Target: sulfur relay protein DsrC from Polaribacter.

Target sequence: MKEQLQKTDELTIQLNDEGYLTNFEQWTIEVGELIAEKHDIELTATHWDILSWIQEQFKAKKELTLEGIIETGIATTKDLEELFTKKPLKISTKIAGIPMPKNRL

Starting minibinder sequence: SREEFRIFLKMVEEAESRPPKDEKEFKEIVREIAKSFGYEAKEERIYLVVDLGEFVAAFFVEGGKPMYKFQSKKELEKLLNQ

A model of the two together, with the target as the first chain:
Amino acid sequence: MKEQLQKTDELTIQLNDEGYLTNFEQWTIEVGELIAEKHDIELTATHWDILSWIQEQFKAKKELTLEGIIETGIATTKDLEELFTKKPLKISTKIAGIPMPKNRL
Amino acid sequence: SREEFRIFLKMVEEAESRPPKDEKEFKEIVREIAKSFGYEAKEERIYLVVDLGEFVAAFFVEGGKPMYKFQSKKELEKLLNQ
């Protein structure tokens, strides 16, 4: 698994005006770590379990919801706010590299 | 490099805190932000480009919305030559 900024002569990372990656293909683990760092979040194994689940839902074209995360048993609602702060679905999707959903606003 | 990406993300955060009325104001804001980080933004077509070293930060408006790119200098050449 490549966990660094690879292909430096062809690298492009693009963000929209709300800080979301415009294309999931740009995402790497290092990109996710640096976005989390901007939000003052140190990614633990529990964070990664949630982020991985979020990415799997996105790849399967399934809707992302807080209820869905809770049903995995990885974290409670309270745990999510401690892990990802006040807006845990929004912050976790940014860190996971998921493009902005059209009706999230 | 990792440090250049951190600088890029900080510039984006600052730009997000200052929503512009139009593209002209956006470019003025970006120039101020670049200067505050010790850089100078260079206008290339529709882009404001900041040379971070290995990579560049490019700032532009698409569909009426600010966009932010972190990219290699090779990718910048493709962007300018399309």

All structures and outcomes here are computed predictions, untested by experiment.

## Candidate 1

Problem: Does the binder edit Phe70Leu hurt or help binding?

Solution: It hurts predicted binding badly, so the starting design remains the parent. Phe70, on binder strand 4, packs against target Leu11 and Ile13. Leucine keeps the backbone hydrogen bond to Ile13 but loses both packing contacts, probably because it is too small to cover this hydrophobic patch.

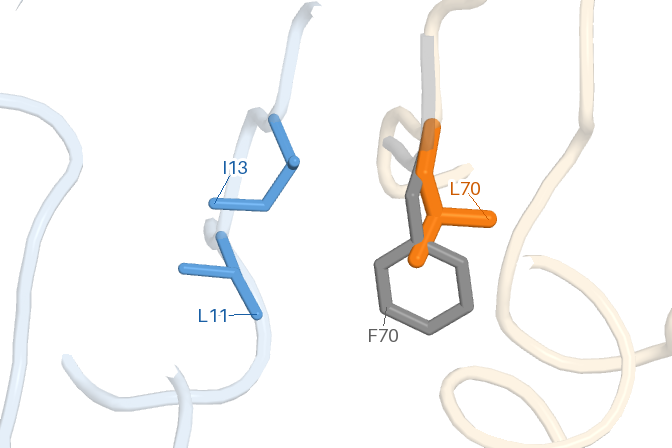
Phe70Leu beside target Leu11 and Ile13, with the old side chain gray, the new one orange and target residues blue. Each close-up shows one of several predicted models, with close polar atoms joined by dashes; the text counts only contacts that most of the models share.

## Candidate 2

Problem: What happens when the binder carries Tyr68Phe?

Solution: Predicted binding improves, and the edit is kept. This strand 4 residue retains its backbone hydrogen bond to target Leu15 and its packing against Leu15 and Asn16, and now touches Asp17. The site may prefer a ring without a polar hydroxyl.

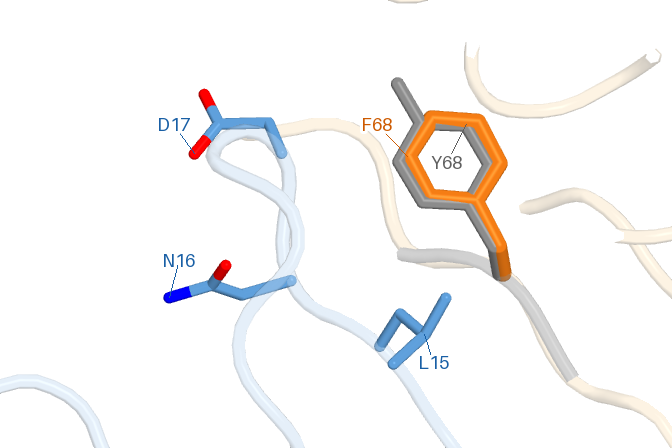
Tyr68Phe with target Leu15, Asn16 and Asp17.

## Candidate 3

Problem: Evaluate Met67Asn: better binder, worse binder, or equivalent?

Solution: Better, as modelled, and it becomes the parent. Strand 4 trades methionine's packing against target Asn16 for a hydrogen bond to target Gln14, which binder Glu62 now also bonds. Giving that glutamine polar partners plausibly explains the gain.

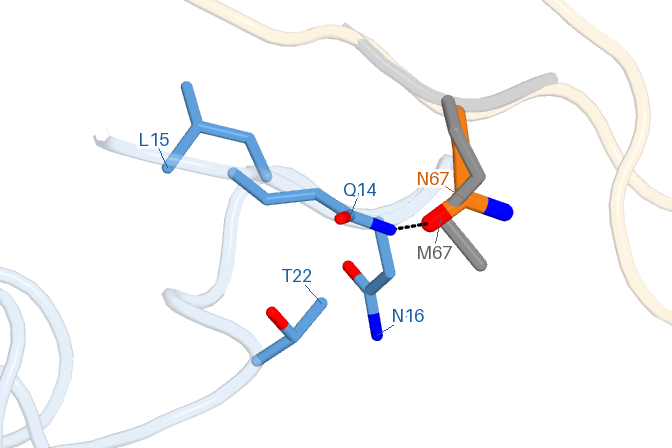
Met67Asn with target Gln14, Leu15, Asn16 and Thr22.

## Candidate 4

Problem: What happens if we go with Glu16Arg and Lys69Leu?

Solution: Binding is predicted to improve, and both edits carry forward. On helix 1, Glu16 touches target Asp17 and hydrogen-bonds to the Gly19 backbone. Arginine instead bonds to the backbones of Asp17 and Glu18, and its charge may suit this acidic loop despite target Lys94 nearby. On strand 4, Leu69 touches target Gln14 as lysine does. Elsewhere, binder Glu13 gains a salt bridge to target Lys38. Neither edit can be credited alone.

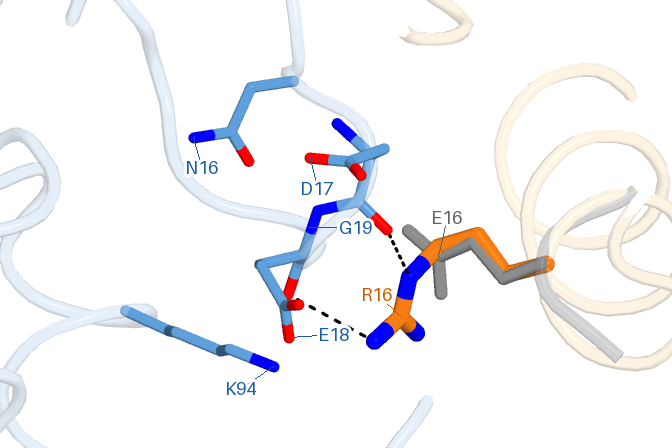
Glu16Arg with target Asn16, Asp17, Glu18, Gly19 and Lys94.

## Candidate 5

Problem: Say whether Phe70Leu hurts or helps this parent.

Solution: It hurts predicted binding and is dropped. Leucine again loses the packing against target Leu11 and Ile13. Binder Phe5 and Phe8 pick up those residues, but helix 1 gives up contacts with target Leu15 and Ile35, so the compensation appears incomplete.

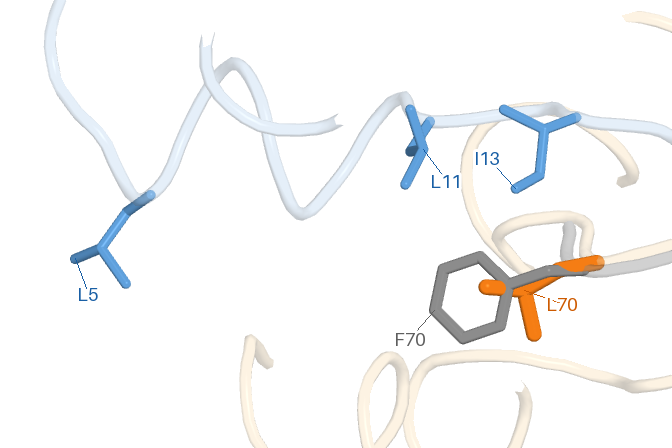
Phe70Leu with target Leu5, Leu11 and Ile13.

## Candidate 6

Problem: How does binding respond to Phe68Tyr?

Solution: It is expected to deteriorate, so Phe68 stays. Both rings contact target Leu15 and Asn16 alike, but binder Arg16 stops packing against target Asp17, and binder Glu62 loses its bond to target Gln14. The hydroxyl may disturb the wider fit.

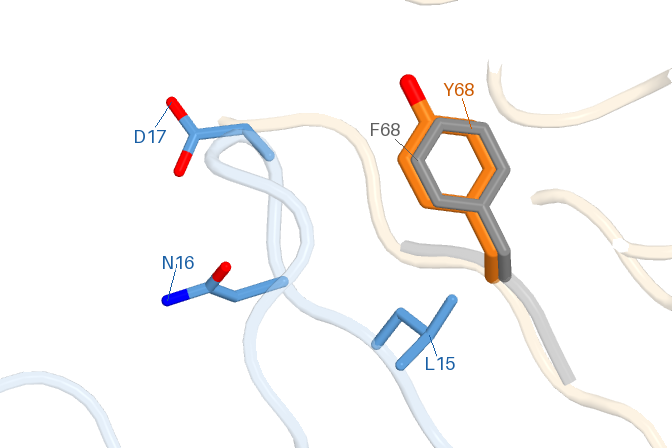
Phe68Tyr with target Leu15, Asn16 and Asp17.

## Candidate 7

Problem: Evaluate Leu69His: better, worse, or equivalent?

Solution: A much worse binder in the prediction, so Leu69 stays. Histidine still touches target Gln14, but binder Glu62 and Asn67 both lose their hydrogen bonds to it. The rigid ring may push the glutamine away from its partners.

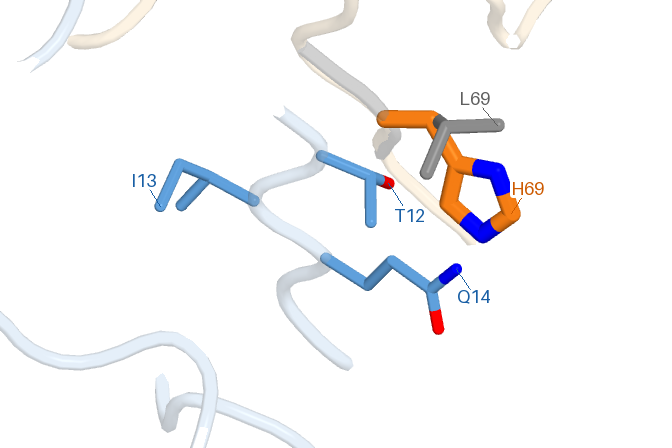
Leu69His with target Thr12, Ile13 and Gln14.

## Candidate 8

Problem: What happens if we go with Phe70Met?

Solution: Modelled binding gets weaker, and the parent stands. Methionine keeps the backbone bond to target Ile13 but loses the packing against Leu11 and Ile13, while binder Ser72 loses its backbone bond to Leu11. A flexible hydrophobic chain seems a poor substitute for a broad ring.

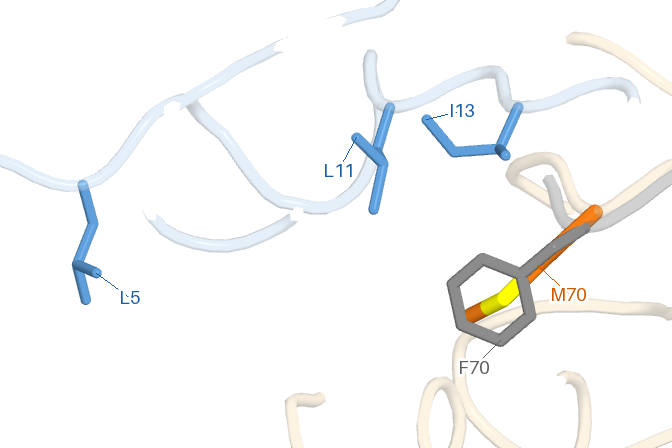
Phe70Met with target Leu5, Leu11 and Ile13.

## Candidate 9

Problem: Do Arg16Trp and Lys65Tyr together hurt or help?

Solution: They hurt predicted binding, and neither is kept. Tryptophan holds target Asp17 but loses arginine's contacts with Glu18 and Gly19. Tyr65, on strand 4, touches Asp17 as lysine does. Helix 1 also sheds contacts with target Leu15 and Ile35. Added bulk or lost positive charge could be responsible, through either edit.

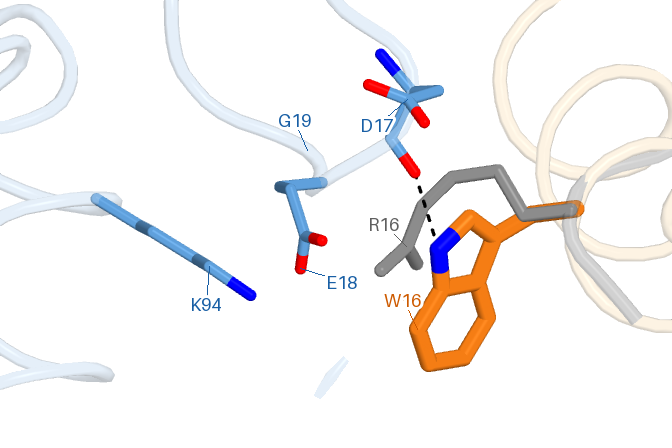
Arg16Trp with target Asp17, Glu18, Gly19 and Lys94.

## Candidate 10

Problem: What happens when the binder carries Leu69Asn?

Solution: Binding is expected to stay about level, and the parent keeps Leu69. Both side chains rest against target Gln14 with its hydrogen bonds intact, suggesting that this position need not be hydrophobic.

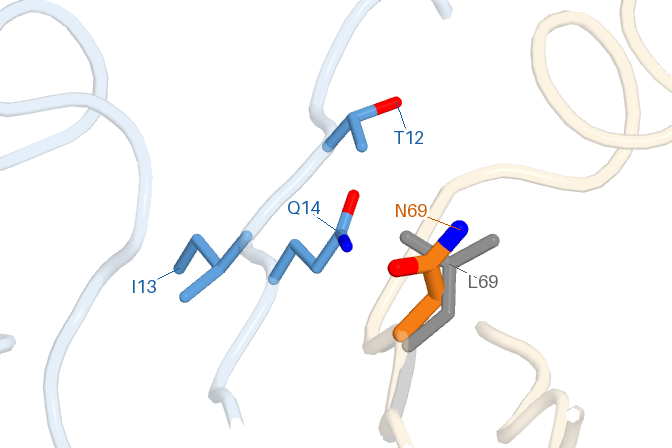
Leu69Asn with target Thr12, Ile13 and Gln14.

## Candidate 11

Problem: Evaluate Glu13Gln: better, worse, or equivalent?

Solution: About equivalent, as computed, so Glu13 stays. This helix 1 glutamate forms a salt bridge with target Lys38, whereas neutral glutamine only grazes it. The bridge apparently adds little, perhaps because water competes for both charges.

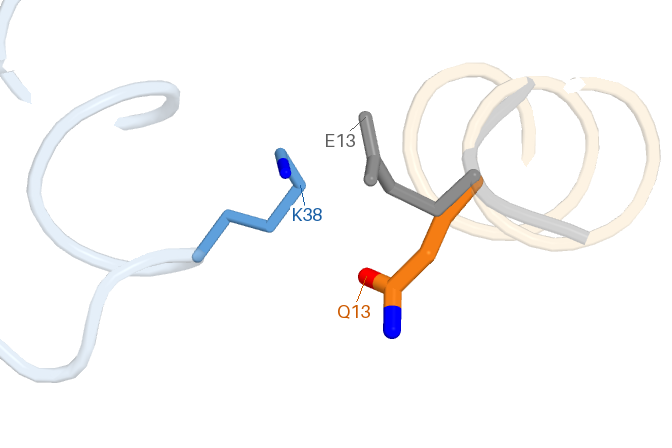
Glu13Gln with target Lys38.

## Candidate 12

Problem: What happens if we go with Phe55Ser?

Solution: Predicted binding is roughly unchanged, and the parent stands. Phe55, in a binder loop, lies against target Thr8 and Leu11, while serine makes no lasting contact. This ring seems dispensable, although the contacts do not explain why.

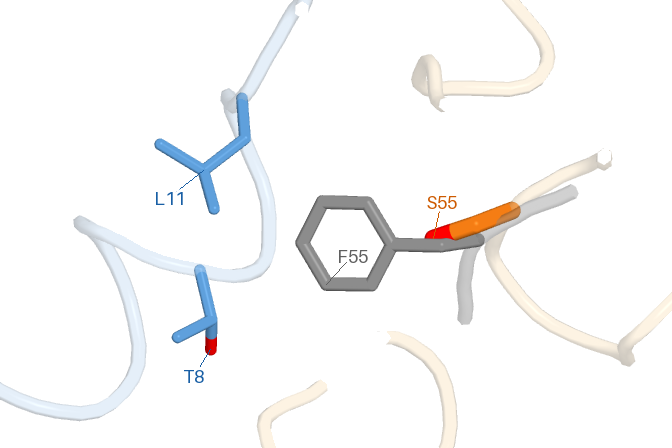
Phe55Ser with target Thr8 and Leu11.

## Candidate 13

Problem: Say whether Arg16Lys hurts or helps.

Solution: Neither, by prediction, so Arg16 stays. Lysine keeps the packing and hydrogen bond at target Glu18 but lets go of Asp17 and Gly19. Positive charge beside this acidic loop may matter more than arginine's extra contacts.

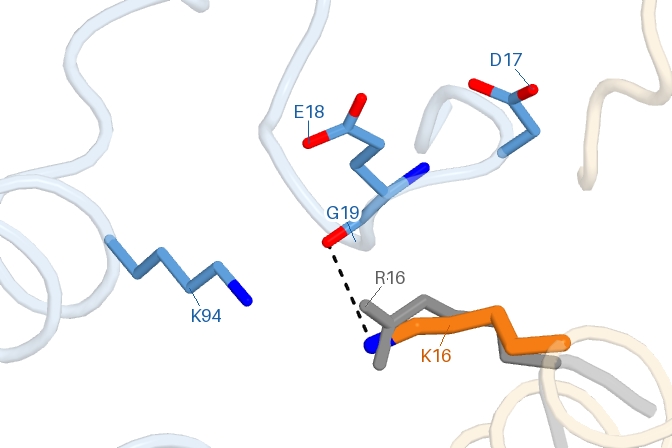
Arg16Lys with target Asp17, Glu18, Gly19 and Lys94.

## Candidate 14

Problem: How does binding respond to Lys65Arg?

Solution: Modelled binding stays about level, and Lys65 remains. Lysine touches target Asp17 near the like charge of target Arg104. Arginine keeps the Asp17 contact and adds salt bridges to Asp17 and Glu18, whose benefit may be offset by the cost of shedding water.

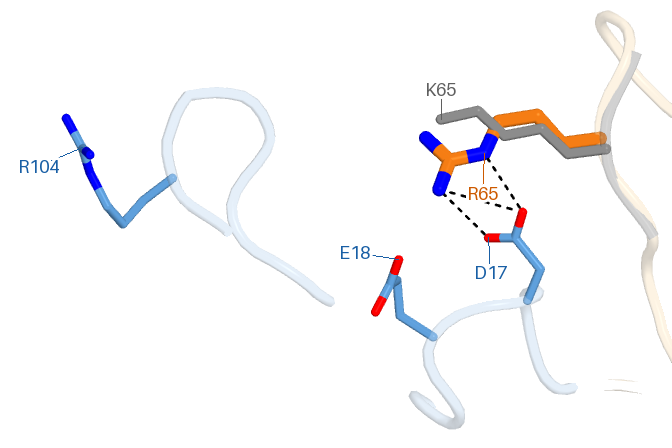
Lys65Arg with target Asp17, Glu18 and Arg104.

## Candidate 15

Problem: Evaluate Arg2Tyr: better, worse, or equivalent?

Solution: Roughly equivalent in predicted binding, so Arg2 stays. At the start of helix 1, tyrosine preserves the packing against target Glu30 and Leu34 but forfeits salt bridges to Glu30 and Glu33. These charge pairs also appear replaceable.

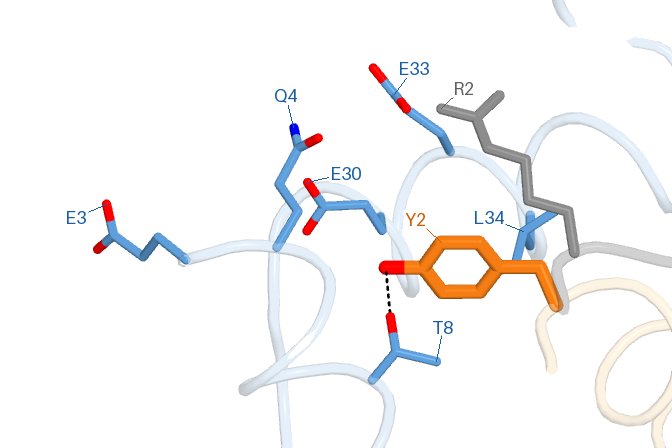
Arg2Tyr with target Glu3, Gln4, Thr8, Glu30, Glu33 and Leu34.

## Candidate 16

Problem: What happens if we go with Arg6Asn and Pro66Lys?

Solution: Predicted binding gets far weaker, and both edits are dropped. On helix 1, Arg6 packs against target Leu34 and forms a salt bridge with Glu37, while the shorter asparagine only brushes Glu37. On strand 4, Lys66 keeps proline's packing and backbone bond with target Asp17. Elsewhere, binder Glu62 loses its bond to target Gln14. Losing arginine's reach or proline's rigidity could explain the fall, but their effects cannot be separated.

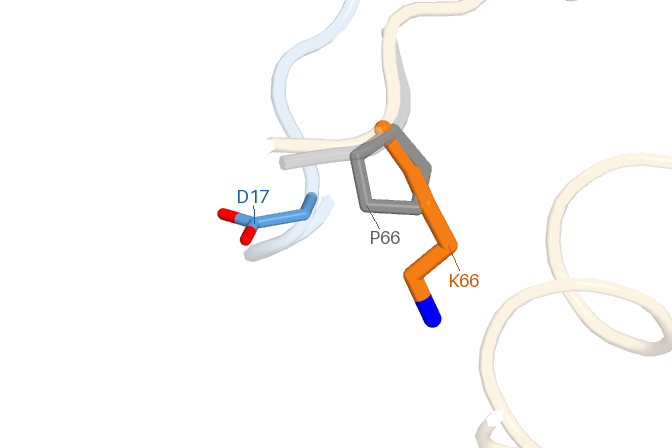
Pro66Lys with target Asp17.

## The resulting design

The best design is candidate 4, carrying Glu16Arg, Met67Asn, Tyr68Phe and Lys69Leu. It is predicted to bind far better than the start, with a confidently modelled interface.

Final sequence: SREEFRIFLKMVEEARSRPPKDEKEFKEIVREIAKSFGYEAKEERIYLVVDLGEFVAAFFVEGGKPNFLFQSKKELEKLLNQ

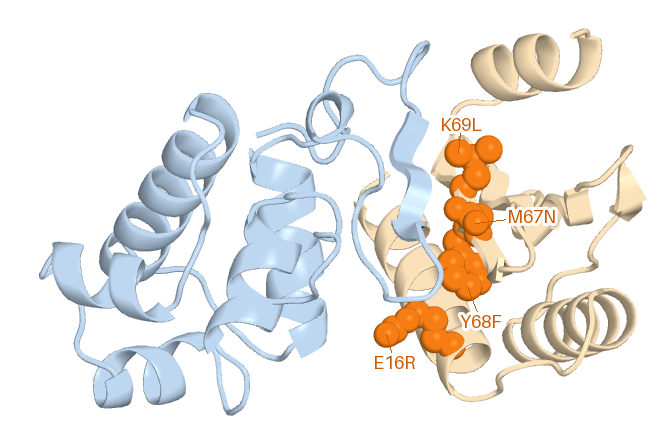
The final complex, with the target pale blue, the binder pale orange and side chains that differ from the start as orange spheres.

## What this target wants

The predictions favor a binder whose strand 4 pairs backbone to backbone with target Ile13, Leu15 and Asp17, while helix 1 lays hydrophobic side chains over target Ile13, Leu15, Val31, Leu34 and Ile35.

On the binder strand, they favor phenylalanine at 70 and 68, asparagine at 67, and a residue at 69, such as leucine or asparagine, that leaves the hydrogen bonds to target Gln14 intact. Arginine or lysine suits binder position 16, beside the target's acidic loop. Binder positions 2, 13, 55 and 65 each tolerate the single edit tried, and extra salt bridges need not bring a gain.

The predictions argue against leucine or methionine at 70, tyrosine at 68, histidine at 69, and the pairs Arg16Trp with Lys65Tyr and Arg6Asn with Pro66Lys.